User: The target is a metallopeptidase from Planctomycetia.

Target sequence: MMILHELAHAYHDQVFGFEHPRIKAAYNRVAAEGIYDSVQRNNGKMERAYGMNNHKEYFAESSEAFFGTNDFYPFDHEQLKRHDPRMDRLLGELWRTAEP

Starting nanobody, numbered sequentially like the target: QVQLVESGGGSVQAGGSLRLSCAASGNTSSIRTMGWFRQGPGKEREGVASIITHNGGTYYTDSVKGRFTISQDNAKNTIYLQMNSLKPEDTAMYFCAGSKYVLVDPDRREYYKYWGRGTQVTVSS

Co-folded model of the target and the binder:
């Protein structure tokens, strides 16, 4: 059974293509803003979020927070929505789970 | 190069309220989390509340949840601690602190680099 992180990569690739421009634009924006540069990890250490490695990891890590629990802050959907509201809205559109 | 200045401390009877302020000045752009810590007589400094500056997310220790509220005014580079339903055990020196890290646990003093001199809060029976 695929874990959520790998399911998110497969969905990204198969449904949109890895070069989906809105995902890349969102990644580039938050990387420039630096809001993921020094965040709490679930092991207690402060690190650059793994999602900052590239736009594919950004999508997968953000999807983990959106649906479940991520290993870097934002750890869950409430934190994601507050921390990165544009990505929260984009994920709602891309996963067809949009709320009114 | 960051200065933090607390104000609003004082004496109050149990059940009362106080509002602390902390004004930040200098090169504050590196601060991602601001927080309040306190140190009571004979005790170690402990976290009270924190706020992530860019998104307003707030976190509290269990002992103050429901009674204390941390907030910010970004236009003034200032954070506040509204303290309601005060108890004698809340008596402490209260310190404002700043961190370059995005922290969700208010009691991680080792990750706060900038500290104010503190303001005394005394709650009498």
């Amino acid at each position: 059974m695929m874990i959520l992180h790998e399911l998110a990569h497969a969905y990204h690739d198969q449904v949109f293509g890895f070069e989906h421009p809105r995902i890349k634009a969102a990644y580039n924006r938050v990387a420039a803003e630096g809001i993921y540069d020094s965040v709490q990890r679930n092991n207690g250490k402060m690190e650059r979020a793994y999602g900052m490695n590239n736009h594919k990891e950004y999508f997968a890590e953000s999807s983990e927070a959106f649906f479940g629990t991520n290993d870097f802050y934002p750890f869950d959907h409430e934190q994601l929505k507050r921390h990165d509201p544009r990505m929260d809205r984009l994920l709602g559109e891309l996963w067809r789970t949009a709320e009114p | 190069q960051v200065q933090l200045v607390e104000s609003g401390g004082g004496s109050v009877q149990a059940g009362g309220s106080l509002r602390l302020s902390c004004a930040a000045s200098g090169n504050t752009s590196s601060i991602r989390t601001m927080g309040w810590f306190r140190q009571g007589p004979g005790k170690e400094r402990e976290g009270v509340a924190s706020i992530i500056t860019h998104n307003g997310g707030t976190y509290y220790t269990d002992s103050v949840k429901g009674r204390f509220t941390i907030s910010q005014d970004n236009a003034k580079n200032t954070i506040y601690l509204q303290m309601n339903s005060l108890k004698p055990e809340d008596t402490a020196m209260y310190f404002c602190a700043g961190s370059k890290y995005v922290l969700v646990d208010p009691d991680r003093r080792e990750y706060y680099k900038y500290w104010g001199r503190g303001t005394q809060v005394t709650v009498s029976s």

All structures and binding outcomes here are computed predictions, not laboratory measurements.

What does Val102Phe in the binder's CDR3 do?

Advisor: Val102Phe is expected to enhance affinity greatly, and this mutant becomes the running best. Valine forms backbone hydrogen bonds with target Ser38 and Gln40 and rests against Val39 and Tyr73. Phenylalanine keeps all of that and also reaches target Ile35 and His83, so the ring probably fills hydrophobic space that valine leaves empty. Nearby contacts shift too, with the backbone of binder Asp105 gaining a hydrogen bond to target Gln40.

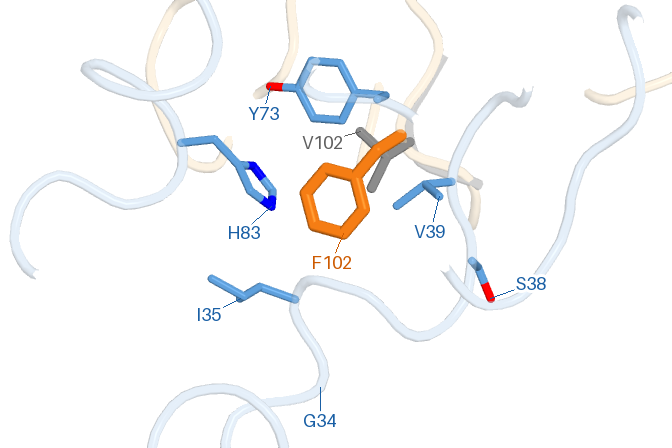
Val102Phe, with the old side chain gray, the new one orange, and target Gly34, Ile35, Ser38, Val39, Tyr73 and His83 blue. Dashes in these pictures mark polar contacts in a single prediction; a bond that most other predictions lack is treated as absent in the text.

User: What about Gly57Leu in CDR2?

Advisor: It is predicted to be damaging, so glycine stays. Glycine only grazes target Arg82, whereas leucine lies against Tyr73, Gln79 and Arg82. Meanwhile, binder Asp105 loses its backbone bond to target Gln40. The added bulk may disturb the fit elsewhere.

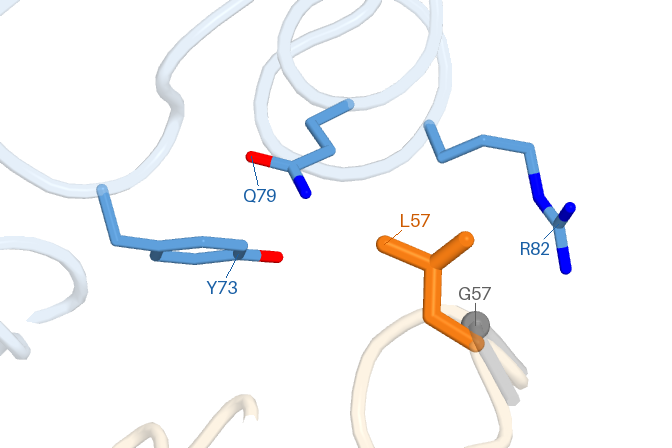
Gly57Leu beside target Tyr73, Gln79 and Arg82.

User: And a polar residue there, Gly57Asn?

Advisor: This mutation is expected to reduce affinity sharply. The mutant cannot be placed reliably on the target, so there are no new contacts to explain why.

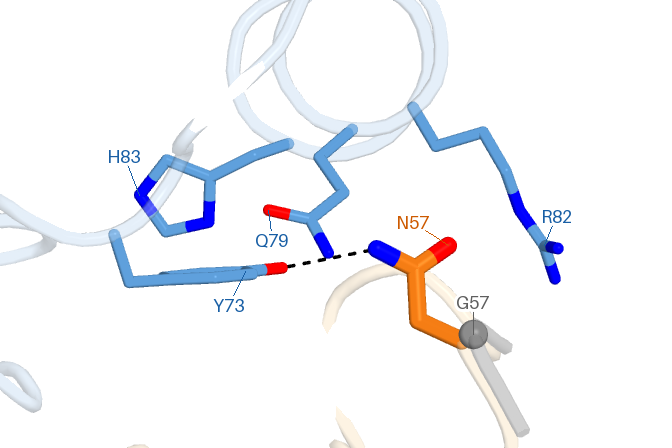
Gly57Asn with target Tyr73, Gln79, Arg82 and His83.

User: How does Thr28Ile/Tyr101His fare?

Advisor: The pair is predicted to be advantageous and joins Val102Phe in the running best. Position 28 in CDR1 has no lasting contact with the target as either residue. In CDR3, histidine sits against target Ser38 and Met46 as tyrosine does, and adds a hydrogen bond to Ser38. That bond is a plausible source of the gain, but neither mutation is tested alone.

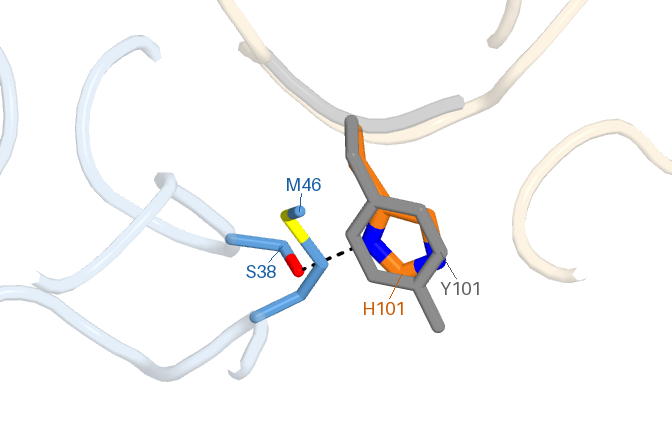
Tyr101His next to target Ser38 and Met46.

User: What happens with Gly56Ile/Tyr59Phe in CDR2?

Advisor: Together they are predicted to be severely damaging. In the running best, Gly56 lightly brushes target Arg82, and binder Tyr59 does the same to target Tyr73 and Gln79. The mutant has no dependable bound structure. A branched residue may strain the loop, or the tyrosine hydroxyl may matter, but the two effects cannot be separated.

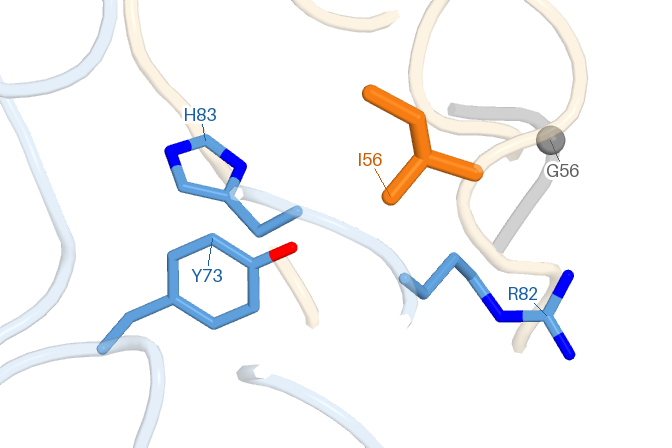
Gly56Ile overlaid on the earlier design's pose, with target Tyr73, Arg82 and His83.

User: What does Arg108His in CDR3 do?

Advisor: It is expected to reduce affinity. Arginine touches target Gly44 and hydrogen-bonds to its backbone. Histidine keeps the contact but loses the bond, probably because its shorter side chain cannot put a donor in the same place.

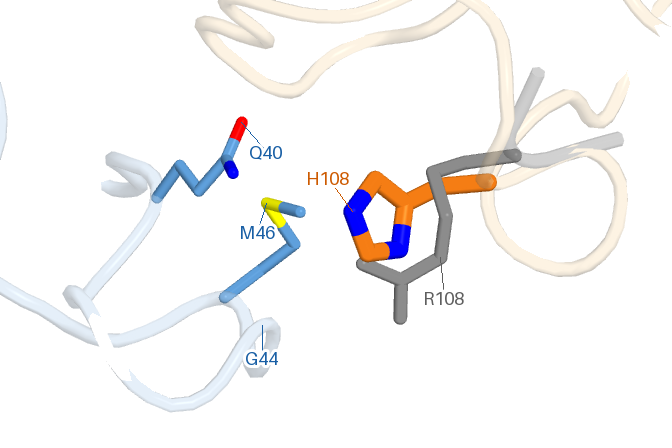
Arg108His near target Gln40, Gly44 and Met46.

User: How does Gly57Asn behave in the current running best?

Advisor: Again, it is predicted to be highly damaging. Glycine's faint contact with target Arg82 gives way to a complex too uncertain to interpret, so Thr28Ile/Tyr101His does not rescue asparagine here.

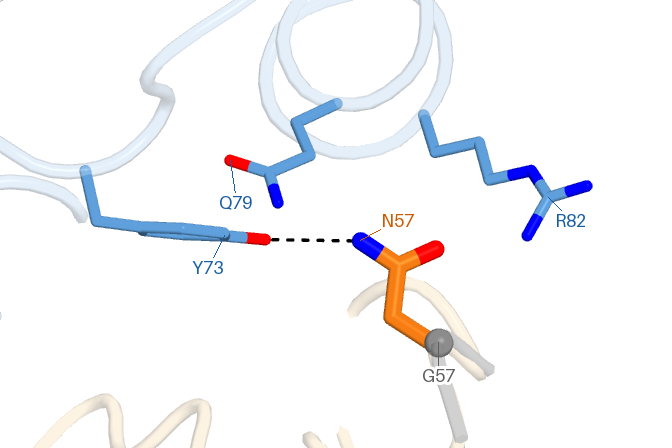
Gly57Asn alongside target Tyr73, Gln79 and Arg82.

User: And Val104Leu in CDR3?

Advisor: Lower affinity is expected. Valine nestles against target Tyr73 and Phe75 while its backbone bonds to Gln40. Leucine touches all three but loses that bond. Binder Phe102 also loses its backbone bond to target Gln40, and both it and binder Ile52 come away from target Tyr73. The longer side chain seems to push its neighbors out of position.

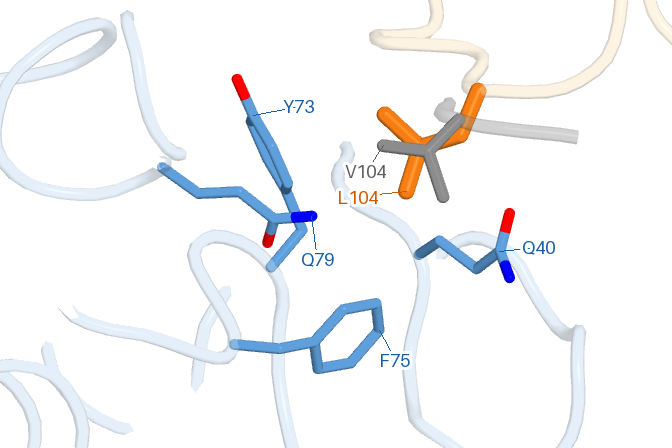
Val104Leu among target Gln40, Tyr73, Phe75 and Gln79.

User: What about Ile52Val in CDR2?

Advisor: This mutation is predicted to be damaging. Isoleucine leans on target Tyr73, which valine, one carbon smaller, scarcely reaches. The likely cost is lost hydrophobic contact with the ring.

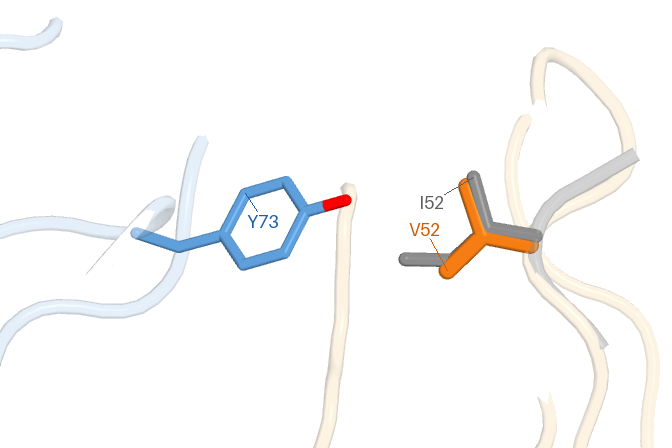
Ile52Val beside target Tyr73.

User: What is the effect of Arg32Leu in CDR1?

Advisor: It is expected to reduce affinity. Arginine skims target Glu33 and Gly34, while leucine makes no consistent contact. Binder Asn55 gains a backbone bond to target Arg82, so the contacts alone explain little. Losing a positive charge near the target's acidic Glu33 is one possible cause.

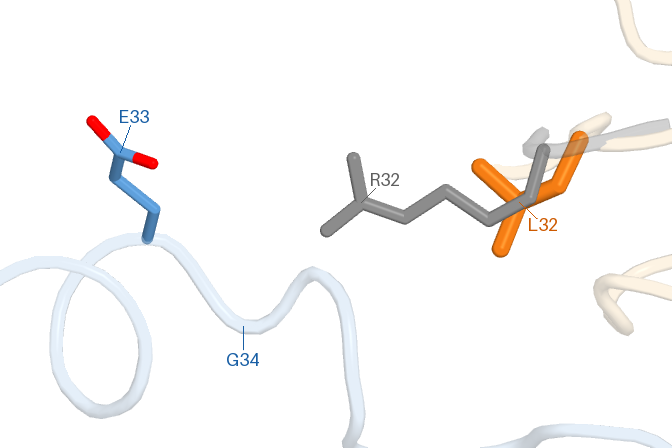
Arg32Leu with target Glu33 and Gly34.

User: How does Ile52Trp fare?

Advisor: A large reduction in affinity is predicted. Isoleucine fits against target Tyr73, but the tryptophan mutant has no trustworthy placement. The indole may be too large for the space, which, together with the valine result, suggests a narrow size preference.

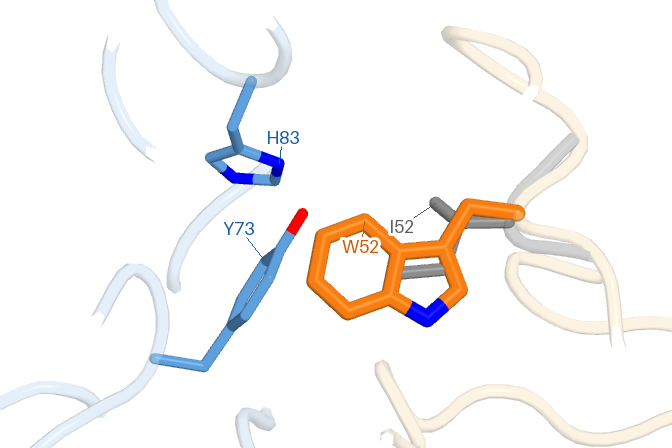
Ile52Trp overlaid on the earlier design's pose, with target Tyr73 and His83.

User: And His54Phe in CDR2?

Advisor: It is predicted to be tolerated, with no clear change, so the running best keeps histidine. Histidine contacts target His83 and hydrogen-bonds to its backbone. Phenylalanine gives up the bond but touches both Ile35 and His83 on the target, apparently an even trade of polar for nonpolar contact.

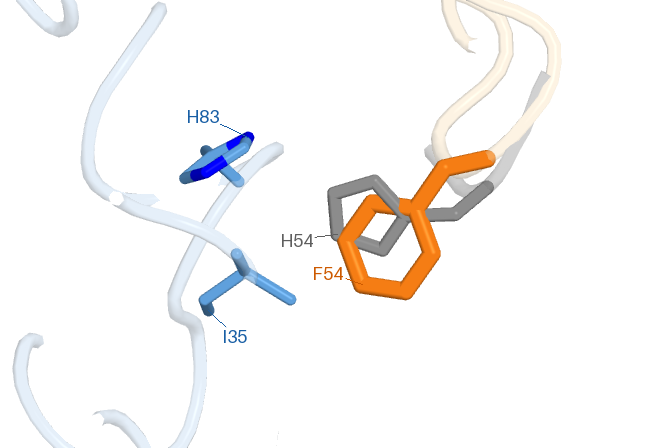
His54Phe next to target Ile35 and His83.

User: What does Asp105Leu in CDR3 do?

Advisor: This mutation is expected to reduce affinity substantially. Aspartate's backbone hydrogen-bonds to target Gln40, whereas leucine merely rests against that residue. Since the lost bond comes from the main chain, aspartate may help hold the loop in a shape that leucine does not support.

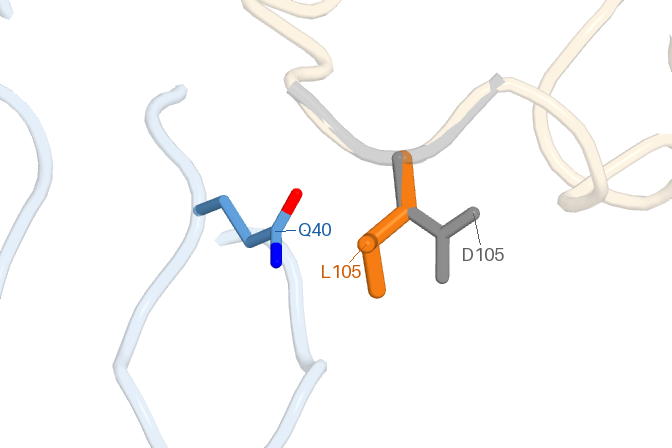
Asp105Leu beside target Gln40.

User: What about Arg32Lys?

Advisor: Predicted affinity is about unchanged, and arginine stays. Lysine lacks even arginine's marginal contact with target Glu33 and Gly34. Leucine lacks it too, yet only lysine is tolerated, which suggests that charge or polarity matters more here than direct contact.

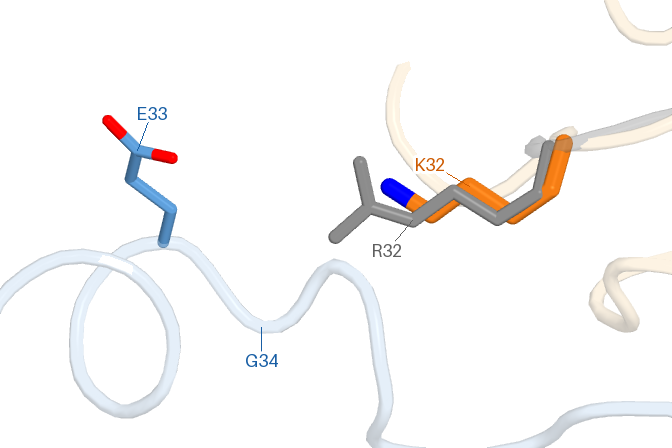
Arg32Lys near target Glu33 and Gly34.

User: How does Leu103Phe in CDR3 turn out?

Advisor: It is predicted to be advantageous and enters the running best. Both residues lie against target Gln40 and Met46, but the flat ring may cover them better, and aromatic rings often pair well with methionine. The hydrogen bond to the backbone of target Gly44 passes from binder Arg108 to Tyr111. Binder His54 also gains contact with target Ile35, while binder Asp105 loses its backbone bond to target Gln40.

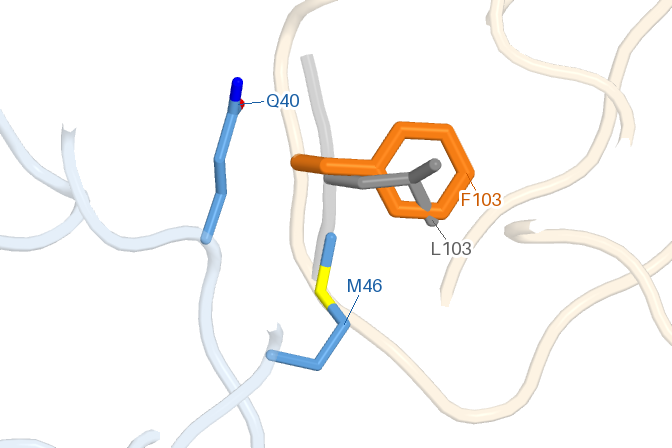
Leu103Phe with target Gln40 and Met46.

User: What does Gly57Leu do on this background?

Advisor: Here it is expected to enhance affinity, and the mutant becomes the running best. In place of glycine's glancing contact with target Arg82, leucine settles against Gln79 and Arg82, and binder Asn55 gains a backbone bond to that arginine. Unlike in the earlier Gly57Leu mutant, leucine does not press on target Tyr73. The intervening mutations may let the loop sit differently, which would explain the opposite outcome.

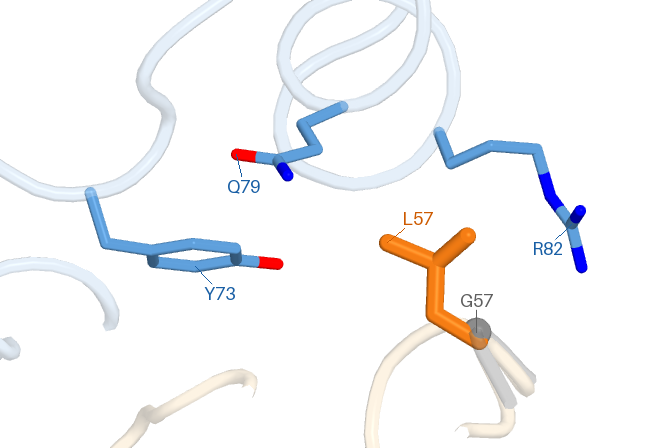
Gly57Leu near target Tyr73, Gln79 and Arg82.

User: And Phe102Ile?

Advisor: It is predicted to be very damaging. Isoleucine preserves the backbone bonds to target Ser38 and Gln40 and the contacts with Val39 and Tyr73, but, like valine, it misses Ile35 and His83. Among other shifts, binder Asn55 and Asp105 lose hydrogen bonds to target His83 and Gln40, respectively. Hydrophobicity without the ring's reach appears insufficient.

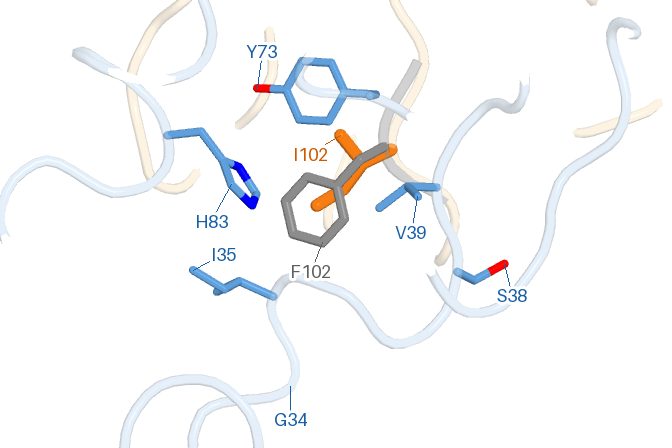
Phe102Ile among target Gly34, Ile35, Ser38, Val39, Tyr73 and His83.

User: What about Phe102Ala?

Advisor: Affinity is expected to fall steeply. Alanine retains the same backbone bonds and still touches target Tyr73, but loses Ile35, Val39 and His83. The backbone pairing survives with every residue tried here, so phenylalanine's advantage most likely comes from the space it fills.

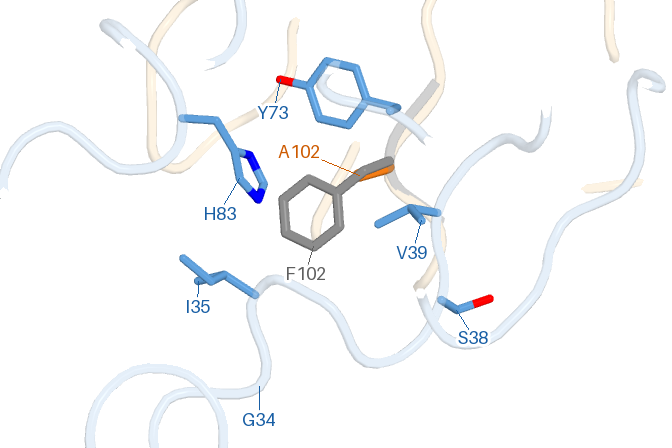
Phe102Ala with target Gly34, Ile35, Ser38, Val39, Tyr73 and His83.

User: What happens with Gly56Glu/Tyr111Phe?

Advisor: The pair is predicted to be strongly damaging. In CDR2, Glu56 makes a backbone bond to target Arg82, which glycine hardly contacts. In CDR3, Phe111 stays against target Met46 but, lacking the hydroxyl, loses the bond to the backbone of Gly44. Binder Asp105 also loses its bond to target Gln40. Either the missing bonds or the loss of glycine's flexibility could be responsible, and neither mutation can be singled out.

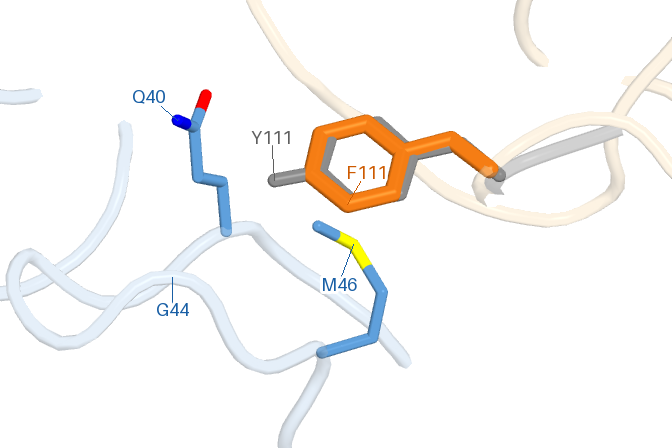
Tyr111Phe beside target Gln40, Gly44 and Met46.

User: Which design is best overall?

Advisor: The best carries Thr28Ile/Gly57Leu/Tyr101His/Val102Phe/Leu103Phe. It is expected to have much higher affinity than the starting nanobody, and its interface is predicted with confidence.

Final sequence: QVQLVESGGGSVQAGGSLRLSCAASGNISSIRTMGWFRQGPGKEREGVASIITHNGLTYYTDSVKGRFTISQDNAKNTIYLQMNSLKPEDTAMYFCAGSKHFFVDPDRREYYKYWGRGTQVTVSS

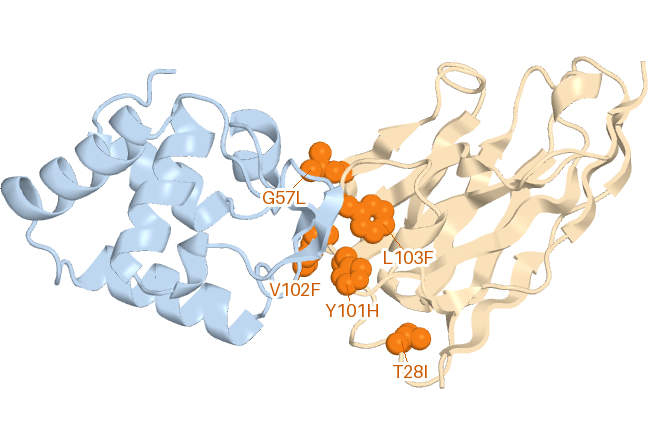
The whole final complex, with the target pale blue, the binder pale orange, and side chains that differ from the start as orange spheres.

User: What does this target want from a binder?

Advisor: The predictions favor a CDR3 that pairs its backbone with target Ser38 and Gln40 and places phenylalanine at 102 among target Ile35, Val39, Tyr73 and His83. Around it, they favor an aromatic ring at 103 against target Met46, compact valine at 104 against target Tyr73 and Phe75, and aspartate at 105 beside target Gln40. Hydrogen bonds from binder His101 to target Ser38, and from binder Arg108 or Tyr111 to target Gly44, also look useful, though positions 101 and 111 change only in double mutants.

In CDR2, the preferred design has isoleucine at 52 against target Tyr73, with binder Asn55 bonding to target Tyr73, Arg82 and His83. Position 54 accepts histidine or phenylalanine, and leucine at 57 helps only in the later background. In CDR1, arginine or lysine suits position 32.

The predictions argue against smaller aliphatic residues at binder position 102, valine or tryptophan at 52, asparagine at 57, histidine at 108, and leucine at 32, 104 or 105. They also disfavor both double mutants that replace Gly56, so keeping that glycine is the cautious choice.